Scientist: The target is a DUF3221 domain-containing protein from Paenibacillus.

Target sequence: MSIEVPTLKERVYESKNESFCSSESELFIGTIHTVDTDNQRILVISQLQKEDLNEDYKKLVASGEYSQAIWVSKVAPSKYKQGDGIEVFYEGSDDSFPAQVTTKKINRLK

Starting minibinder: NKLEERLKRYFEVVEELAEELEKKGFSSARIKQLLYNAIQNAYKEIYKLKYGKKPRGAFRFNREIAELFEDEEYTEKFLKLLREIVKKEIQ

Backbone model:
């Protein structure tokens, strides 16, 4: 049975083909901290510690303990739950923190 | 070219580590998360070594890794550290 790791490998290799500074899809893997139903977005934090799952996201962002976090916009909030692992493919991000991204594809990691 | 050869080494290391994790019974989802986290952590350490500061912002996985591999010595340090991080997580 083959392993699903080729996604990491293939994306790095393809980035070289399209120039490493291109707007090709990027990969973000993390844990859903906040499902923002009102704005149809989810906050995804890389390497989120279990004890921080229930902490207010504004405090977490202000603390500086997490340097890798994104808001994934234009999602159907009912599909996602706090604490779920996900894999996000996106093409562009702004320079804010947490960065806002336009997703190309989202997979849940169970 | 040299970048392509370094990327091939990177792919081979990642694939080898994934196979080791699979043999240890890790699910595909756990392998993806563990490897992504390990790669991110290894990158942060080499970035700090190279630039004297921590990287910031959304981790632009493909771009950041490729930029690191423009230098042979940093490539080898990164790959060595990646192996060490993954092996420590298996324990």
């Amino acid at each position: 049975m083959s392993i699903e790791v080729p996604t990491l490998k293939e994306r790095v290799y393809e980035s070289k083909n399209e120039s490493f500074c291109s707007s090709e899809s990027e990969l973000f893997i993390g844990t859903i901290h906040t499902v923002d139903t009102d704005n149809q977005r989810i906050l995804v934090i890389s390497q989120l510690q279990k004890e921080d799952l229930n902490e207010d996201y504004k405090k977490l962002v202000a603390s500086g303990e997490y340097s890798q976090a994104i808001w994934v916009s234009k999602v159907a909030p009912s599909k996602y739950k706090q604490g779920d692992g996900i894999e996000v493919f996106y093409e562009g991000s702004d320079d804010s923190f947490p960065a806002q991204v336009t997703t190309k594809k989202i997979n849940r990691l169970k | 070219n040299k970048l392509e050869e370094r990327l091939k080494r990177y792919f081979e290391v990642v694939e080898e580590l994934a196979e080791e994790l699979e043999k240890k019974g890790f699910s595909s989802a756990r392998i993806k998360q563990l490897l992504y986290n390990a790669i991110q952590n290894a990158y942060k350490e080499i970035y700090k070594l190279k630039y004297g500061k921590k990287p910031r912002g959304a981790f632009r996985f493909n771009r950041e890794i490729a930029e690191l591999f423009e230098d042979e010595e940093y490539t080898e340090k990164f790959l060595k550290l990646l192996r060490e991080i993954v092996k420590k997580e298996i324990q």

All structures and binding outcomes here come from computation, not from measurement.

The first candidate swaps K8R and N41D. The binder's K8 has no lasting target contact, while N41 hydrogen-bonds to target Q47. Is predicted binding better, or not?

Colleague: Not better; about unchanged. The pose shifts, but R8 finds no regular partner and D41 keeps the bond to target Q47, which either an amide or a carboxylate can make.

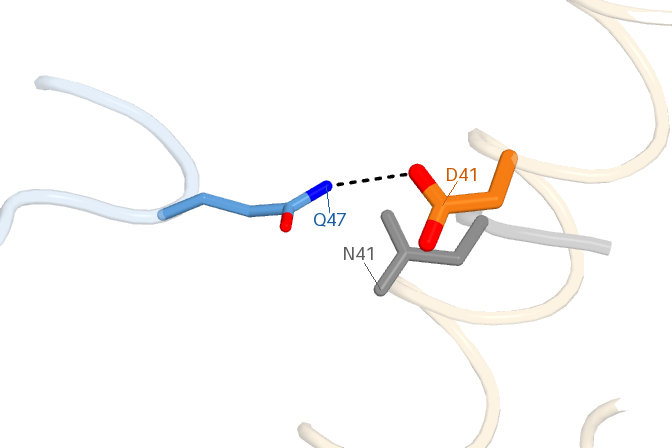
N41D beside target Q47, with the old side chain gray, the new one orange and target residues blue. Here and below, any dashes link polar atoms that lie close in one sampled model; a bond that most other predictions lack is treated as absent in the text.

Scientist: Take K32T and N37T in the second helix. K32 forms a salt bridge with target E87, and N37 rests against target Q47. Would the modelled binder hold on more firmly?

Colleague: No, far less firmly, and it has no reliable pose. Threonine is short and uncharged, so losing the salt bridge is a plausible cause, though either swap could contribute.

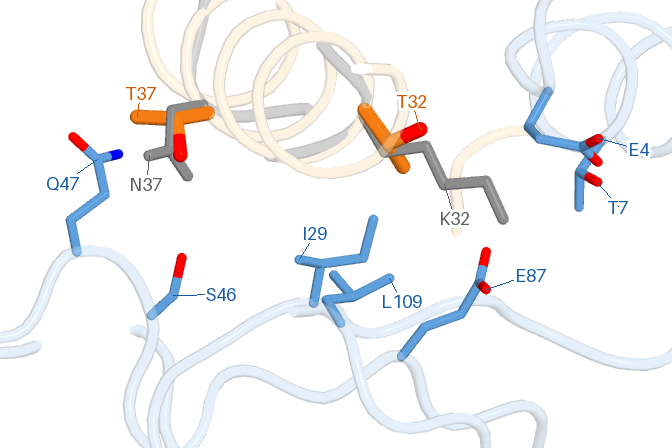
K32T and N37T laid onto the earlier pose, near target Q47 and E87.

Scientist: What about E15D, K32R and N62S? E15 grazes target K9, K32 pairs with target E87, and N62 hydrogen-bonds with target S25 and E26. Does the predicted grip weaken or strengthen?

Colleague: Neither, so the start remains the working design. In a shifted pose, D15 pairs with target R11, R32 keeps the E87 bridge and meets target V12, and S62 bonds to target E26. Losses elsewhere, including the bond from binder Q40 to target Q47, may offset the gains.

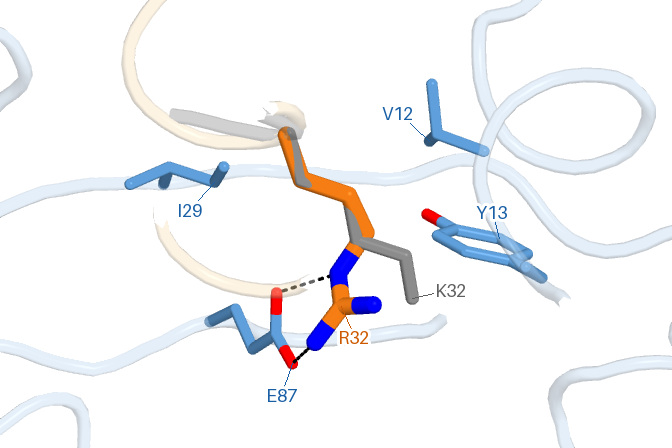
K32R near target V12 and E87, with the old binder laid onto the new pose.

Scientist: Now E15D with A58I. Besides E15's light touch on target K9, the loop residue A58 only brushes target Q68, I70, Y90 and their neighbours. Is the prediction better, worse or the same?

Colleague: Far better, and this becomes the working design. The pose shifts, D15 hydrogen-bonds to target S15 and N17, and I58 nestles against target F28 and I70. Isoleucine probably covers a hydrophobic patch that alanine scarcely reaches, though neither swap is tested alone.

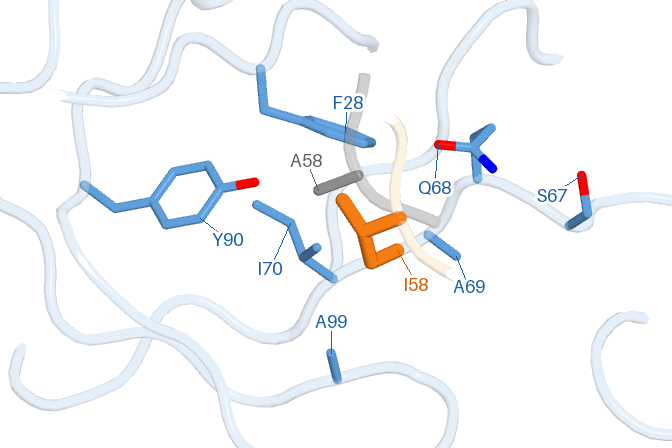
A58I among target F28, I70 and Y90.

Scientist: From there, try Y36I and I58T. Y36 lies against target F20, L27, F28 and I29 and bonds to the L27 backbone; I58 covers target F28 and I70. Does computed binding improve?

Colleague: No, it's far worse, with no trustworthy pose. Position 36 loses its ring and hydroxyl while 58 becomes smaller and more polar, so both may lose hydrophobic contact.

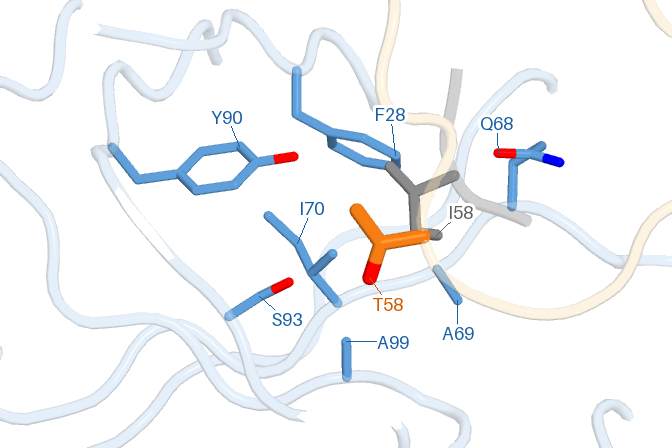
I58T near target F28, I70 and Y90.

Scientist: Suppose the binder carries Q40N and I58A. Q40 hydrogen-bonds to target S46 and Q47, and I58 sits on that same patch. Would you expect a firmer hold?

Colleague: No, a much looser one is predicted. The binder shifts, N40 bonds to target Q68 instead, and A58 touches target Y90 in place of F28 and I70. That fits a need for hydrophobic bulk at 58, although Q40N may share the cost.

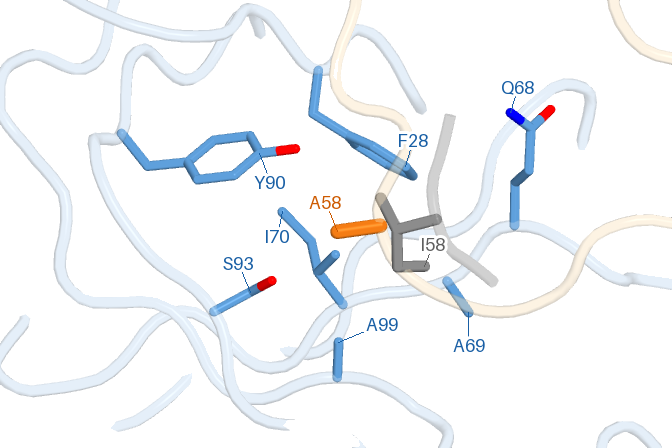
I58A near target F28, I70 and Y90.

Scientist: Consider E4A and A66G. Neither binder residue consistently touches the target in the working design. Do they weaken or strengthen the modelled grip?

Colleague: Neither; it's essentially unchanged, and they aren't kept. The pose moves, but both positions stay out of regular contact, so there is probably little to lose.

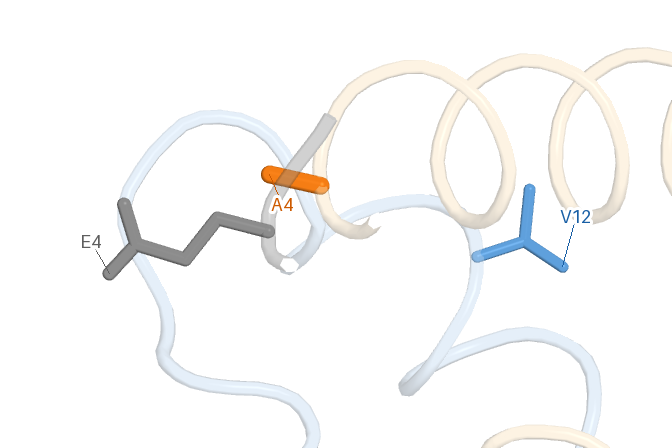
E4A with target V12.

Scientist: Next come K32R and N62S, now with D15 and I58 in place. K32 bridges to target E87, and N62 bonds with target S22, S25 and E26. Better, worse or the same?

Colleague: Better, by prediction, and both swaps enter the working design. R32 keeps the bridge, hydrogen-bonds to target S19 and leans on target F20. S62 bonds with target S22 and E26, and binder Y10 gains a bond to the target's F20 backbone. Arginine's broad charged tip may serve several partners at once. This pair brings no gain in the earlier candidate with A58, so its value seems to depend on context.

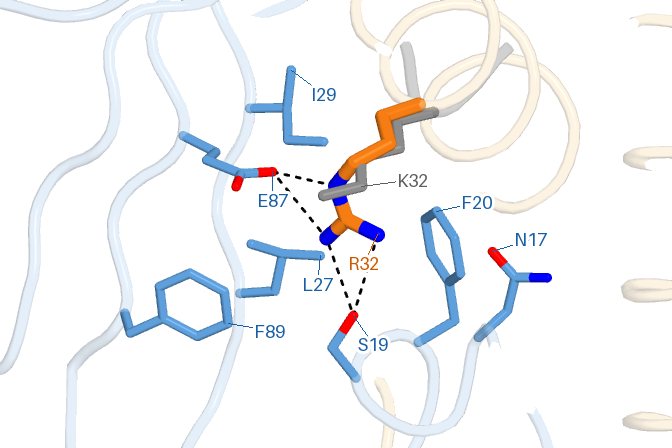
K32R among target S19, F20 and E87.

Scientist: Then N1H, Q33F and Y36H. N1 is away from the interface, Q33 touches target I29 and L109, and Y36 covers target F20 and L27 through I29. Is predicted binding better, or not?

Colleague: Not. It's far worse, and the binder can't be placed with confidence. Histidine may be too small and polar to replace that tyrosine, or phenylalanine may crowd position 33.

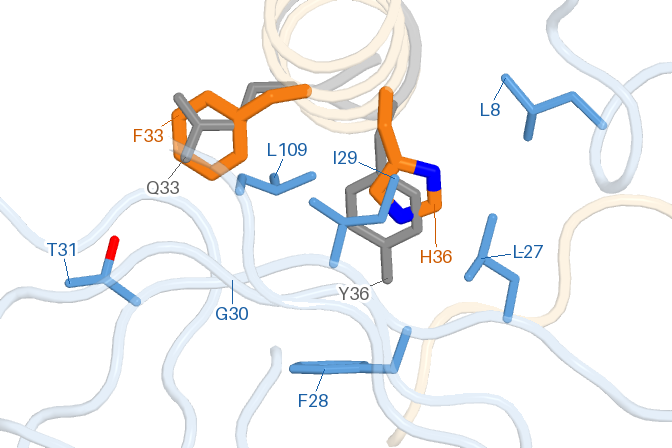
Y36H and Q33F near target L27, F28, I29 and L109.

Scientist: What if it has F11E and R32K? F11 contacts target Y13, S15, E18 and C21; R32 engages target S19, F20 and E87. Would the computed hold be firmer?

Colleague: No, less firm. The pose shifts and E11 only skims target P6. K32 keeps the E87 bridge but trades target S19 and F20 for V12 and Y13. Replacing an interface ring with a charge probably hurts, as may losing arginine's extra contacts.

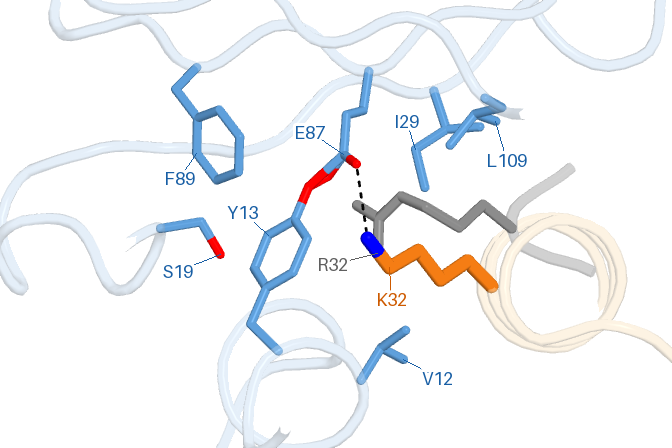
R32K near target V12, Y13, S19 and E87.

Scientist: Try E4V, F11W and N37A. E4 now touches target P6 and V12, F11 lies by target Y13 and C21, and N37 meets target Q47. What happens to the predicted grip?

Colleague: It weakens greatly. In a shifted pose, W11 lies along target V5 through L8 and R11, while V4 and A37 hardly reach the target. The larger ring may not fit phenylalanine's site, but the other swaps cloud that reading.

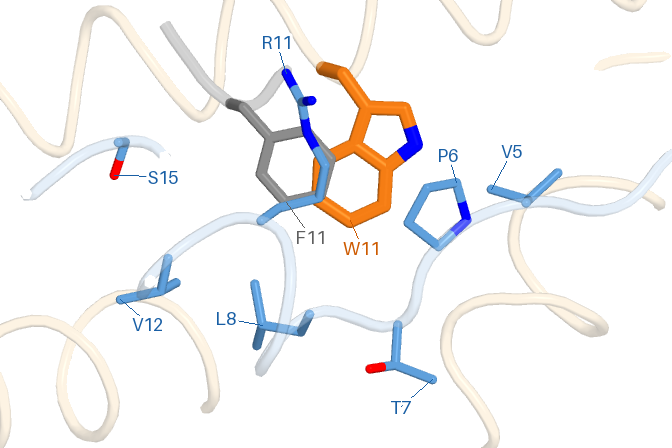
F11W beside target V5, P6, T7, L8 and R11.

Scientist: In the third helix, take F61P, R63K and F69L. F61's backbone bonds to target E26, R63 brushes it, and F69 has no lasting target contact. How does the prediction compare?

Colleague: Better, and all three are carried forward. P61 rests on target L27, K63's backbone bonds to target E26, and L69 stays off the interface. Binder Y36 regains its bond to the target's L27 backbone, and binder S62 meets target C21. Proline often suits the start of a helix and may steady this one, though the credit can't be divided.

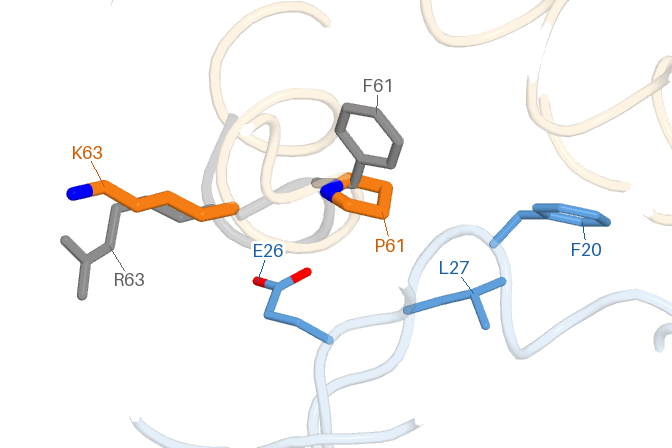
F61P and R63K beside target F20, E26 and L27.

Scientist: Now Y36I with S62D. Y36 holds the target's F20 and L27 through I29, and S62 fits against target C21 and S22, bonding with S22, S25 and E26. Is modelled binding better?

Colleague: No, far worse, with no dependable pose. Tyrosine's ring is gone again, and aspartate would bring a negative charge near target E26. Either could explain it.

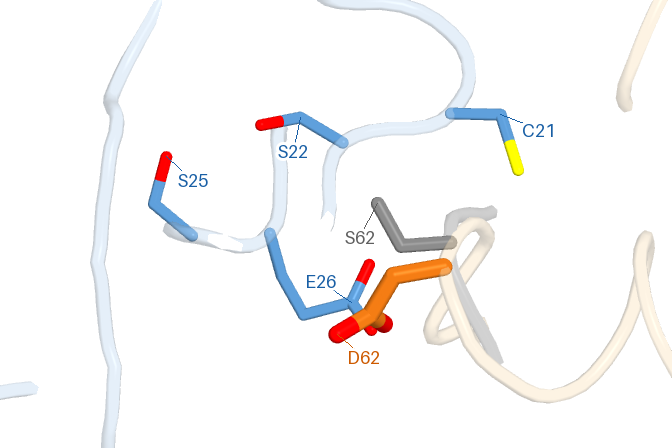
S62D laid onto the earlier pose, near target C21, S22, S25 and E26.

Scientist: Would E4H and Q40L give a firmer predicted hold? E4 touches target P6 and L8, and Q40 bonds to target S46.

Colleague: No, about as firm as before, so the working design stands. H4 meets target V12, and L40 loses the bond, only grazing its neighbours on the target. That bond appears dispensable here, unless H4 compensates.

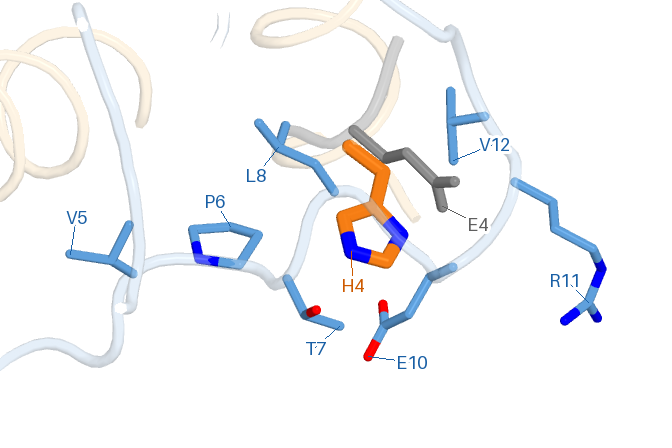
E4H near target P6, L8 and V12.

Scientist: Consider E4S, R32M and N41L. E4 meets target P6 and L8, R32 engages target S19, F20 and E87, and N41 bonds to target Q47. Does the computed grip weaken or strengthen?

Colleague: It weakens sharply. The binder shifts, S4 and L41 have no lasting contacts, and M32 lies against target V5, T7 and L109. Methionine is long but uncharged and leucine's side chain can't hydrogen-bond, so lost polar anchors are a likely cause.

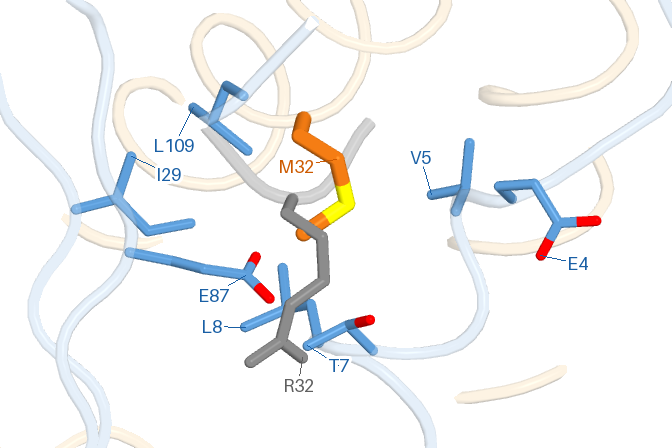
R32M near target V5, T7, E87 and L109.

Scientist: And R60Y with A66G? R60 lies against target E26, and A66 now just reaches target C21. Is this candidate predicted to be better, worse or the same?

Colleague: Much worse. Y60 touches target E26 and Y90, and G66's backbone bonds to target K16, but binder L7 and Y10 lose packing against target C21 and F20. A positive charge near E26 may matter. Glycine may also loosen the helix, though it is tolerated in an earlier design.

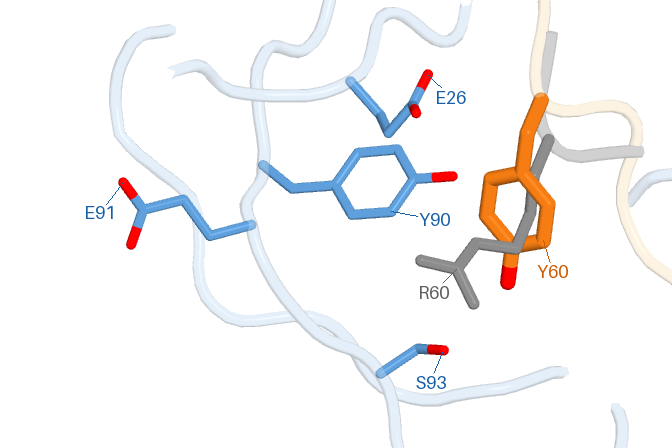
R60Y beside target E26 and Y90.

Scientist: Take E12D, Y36E and K44F. E12 touches target Y13, Y36 spans target F20 and L27 through I29, and K44 skims target S67 and Q68. Is predicted binding better, or not?

Colleague: Not. It's far worse. The pose shifts, D12 loses contact, F44 meets target Q68, and E36 keeps only target I29. A carboxylate probably suits this hydrophobic surface poorly. Every candidate replacing Y36 falls steeply, though each carries other swaps too.

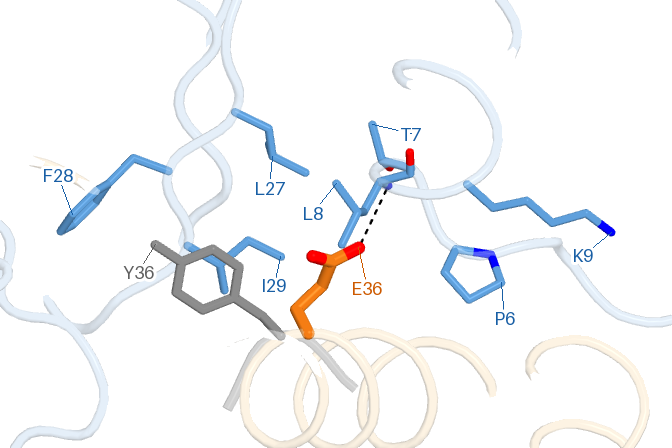
Y36E near target L27, F28 and I29.

Scientist: Which design comes out best overall?

Colleague: The one carrying E15D, K32R, A58I, F61P, N62S, R63K and F69L. It has a confidently modelled interface and is predicted to bind far better than the start.

Final sequence: NKLEERLKRYFEVVDELAEELEKKGFSSARIRQLLYNAIQNAYKEIYKLKYGKKPRGIFRPSKEIAELLEDEEYTEKFLKLLREIVKKEIQ

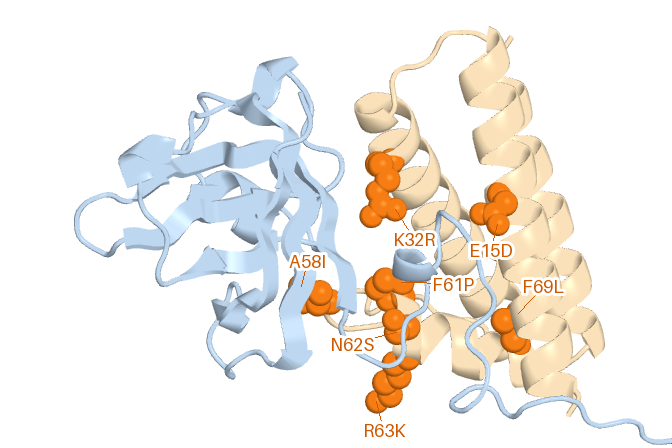
The final complex, with the target pale blue, the binder pale orange and side chains that differ from the start as orange spheres.

Scientist: So what does this target want from a binder?

Colleague: The predictions favor a hydrophobic center: tyrosine at binder position 36 over target F20 and L27 through I29, isoleucine at 58 against target F28 and I70, and phenylalanine at 11 by target Y13 and C21. Around it, they favor arginine at 32 for target E87 and S19, and aspartate at 15 for target S15 and N17. Near target E26 and L27, the preferred run is R60, P61, S62 and K63.

Binder positions 4 and 40 look more forgiving. The predictions argue against shrinking 36 or 58, neutralizing 32 or 60, placing acids at 11, 36 or 62, and enlarging the ring at 11. Since these swaps all come in groups, each preference remains an inference.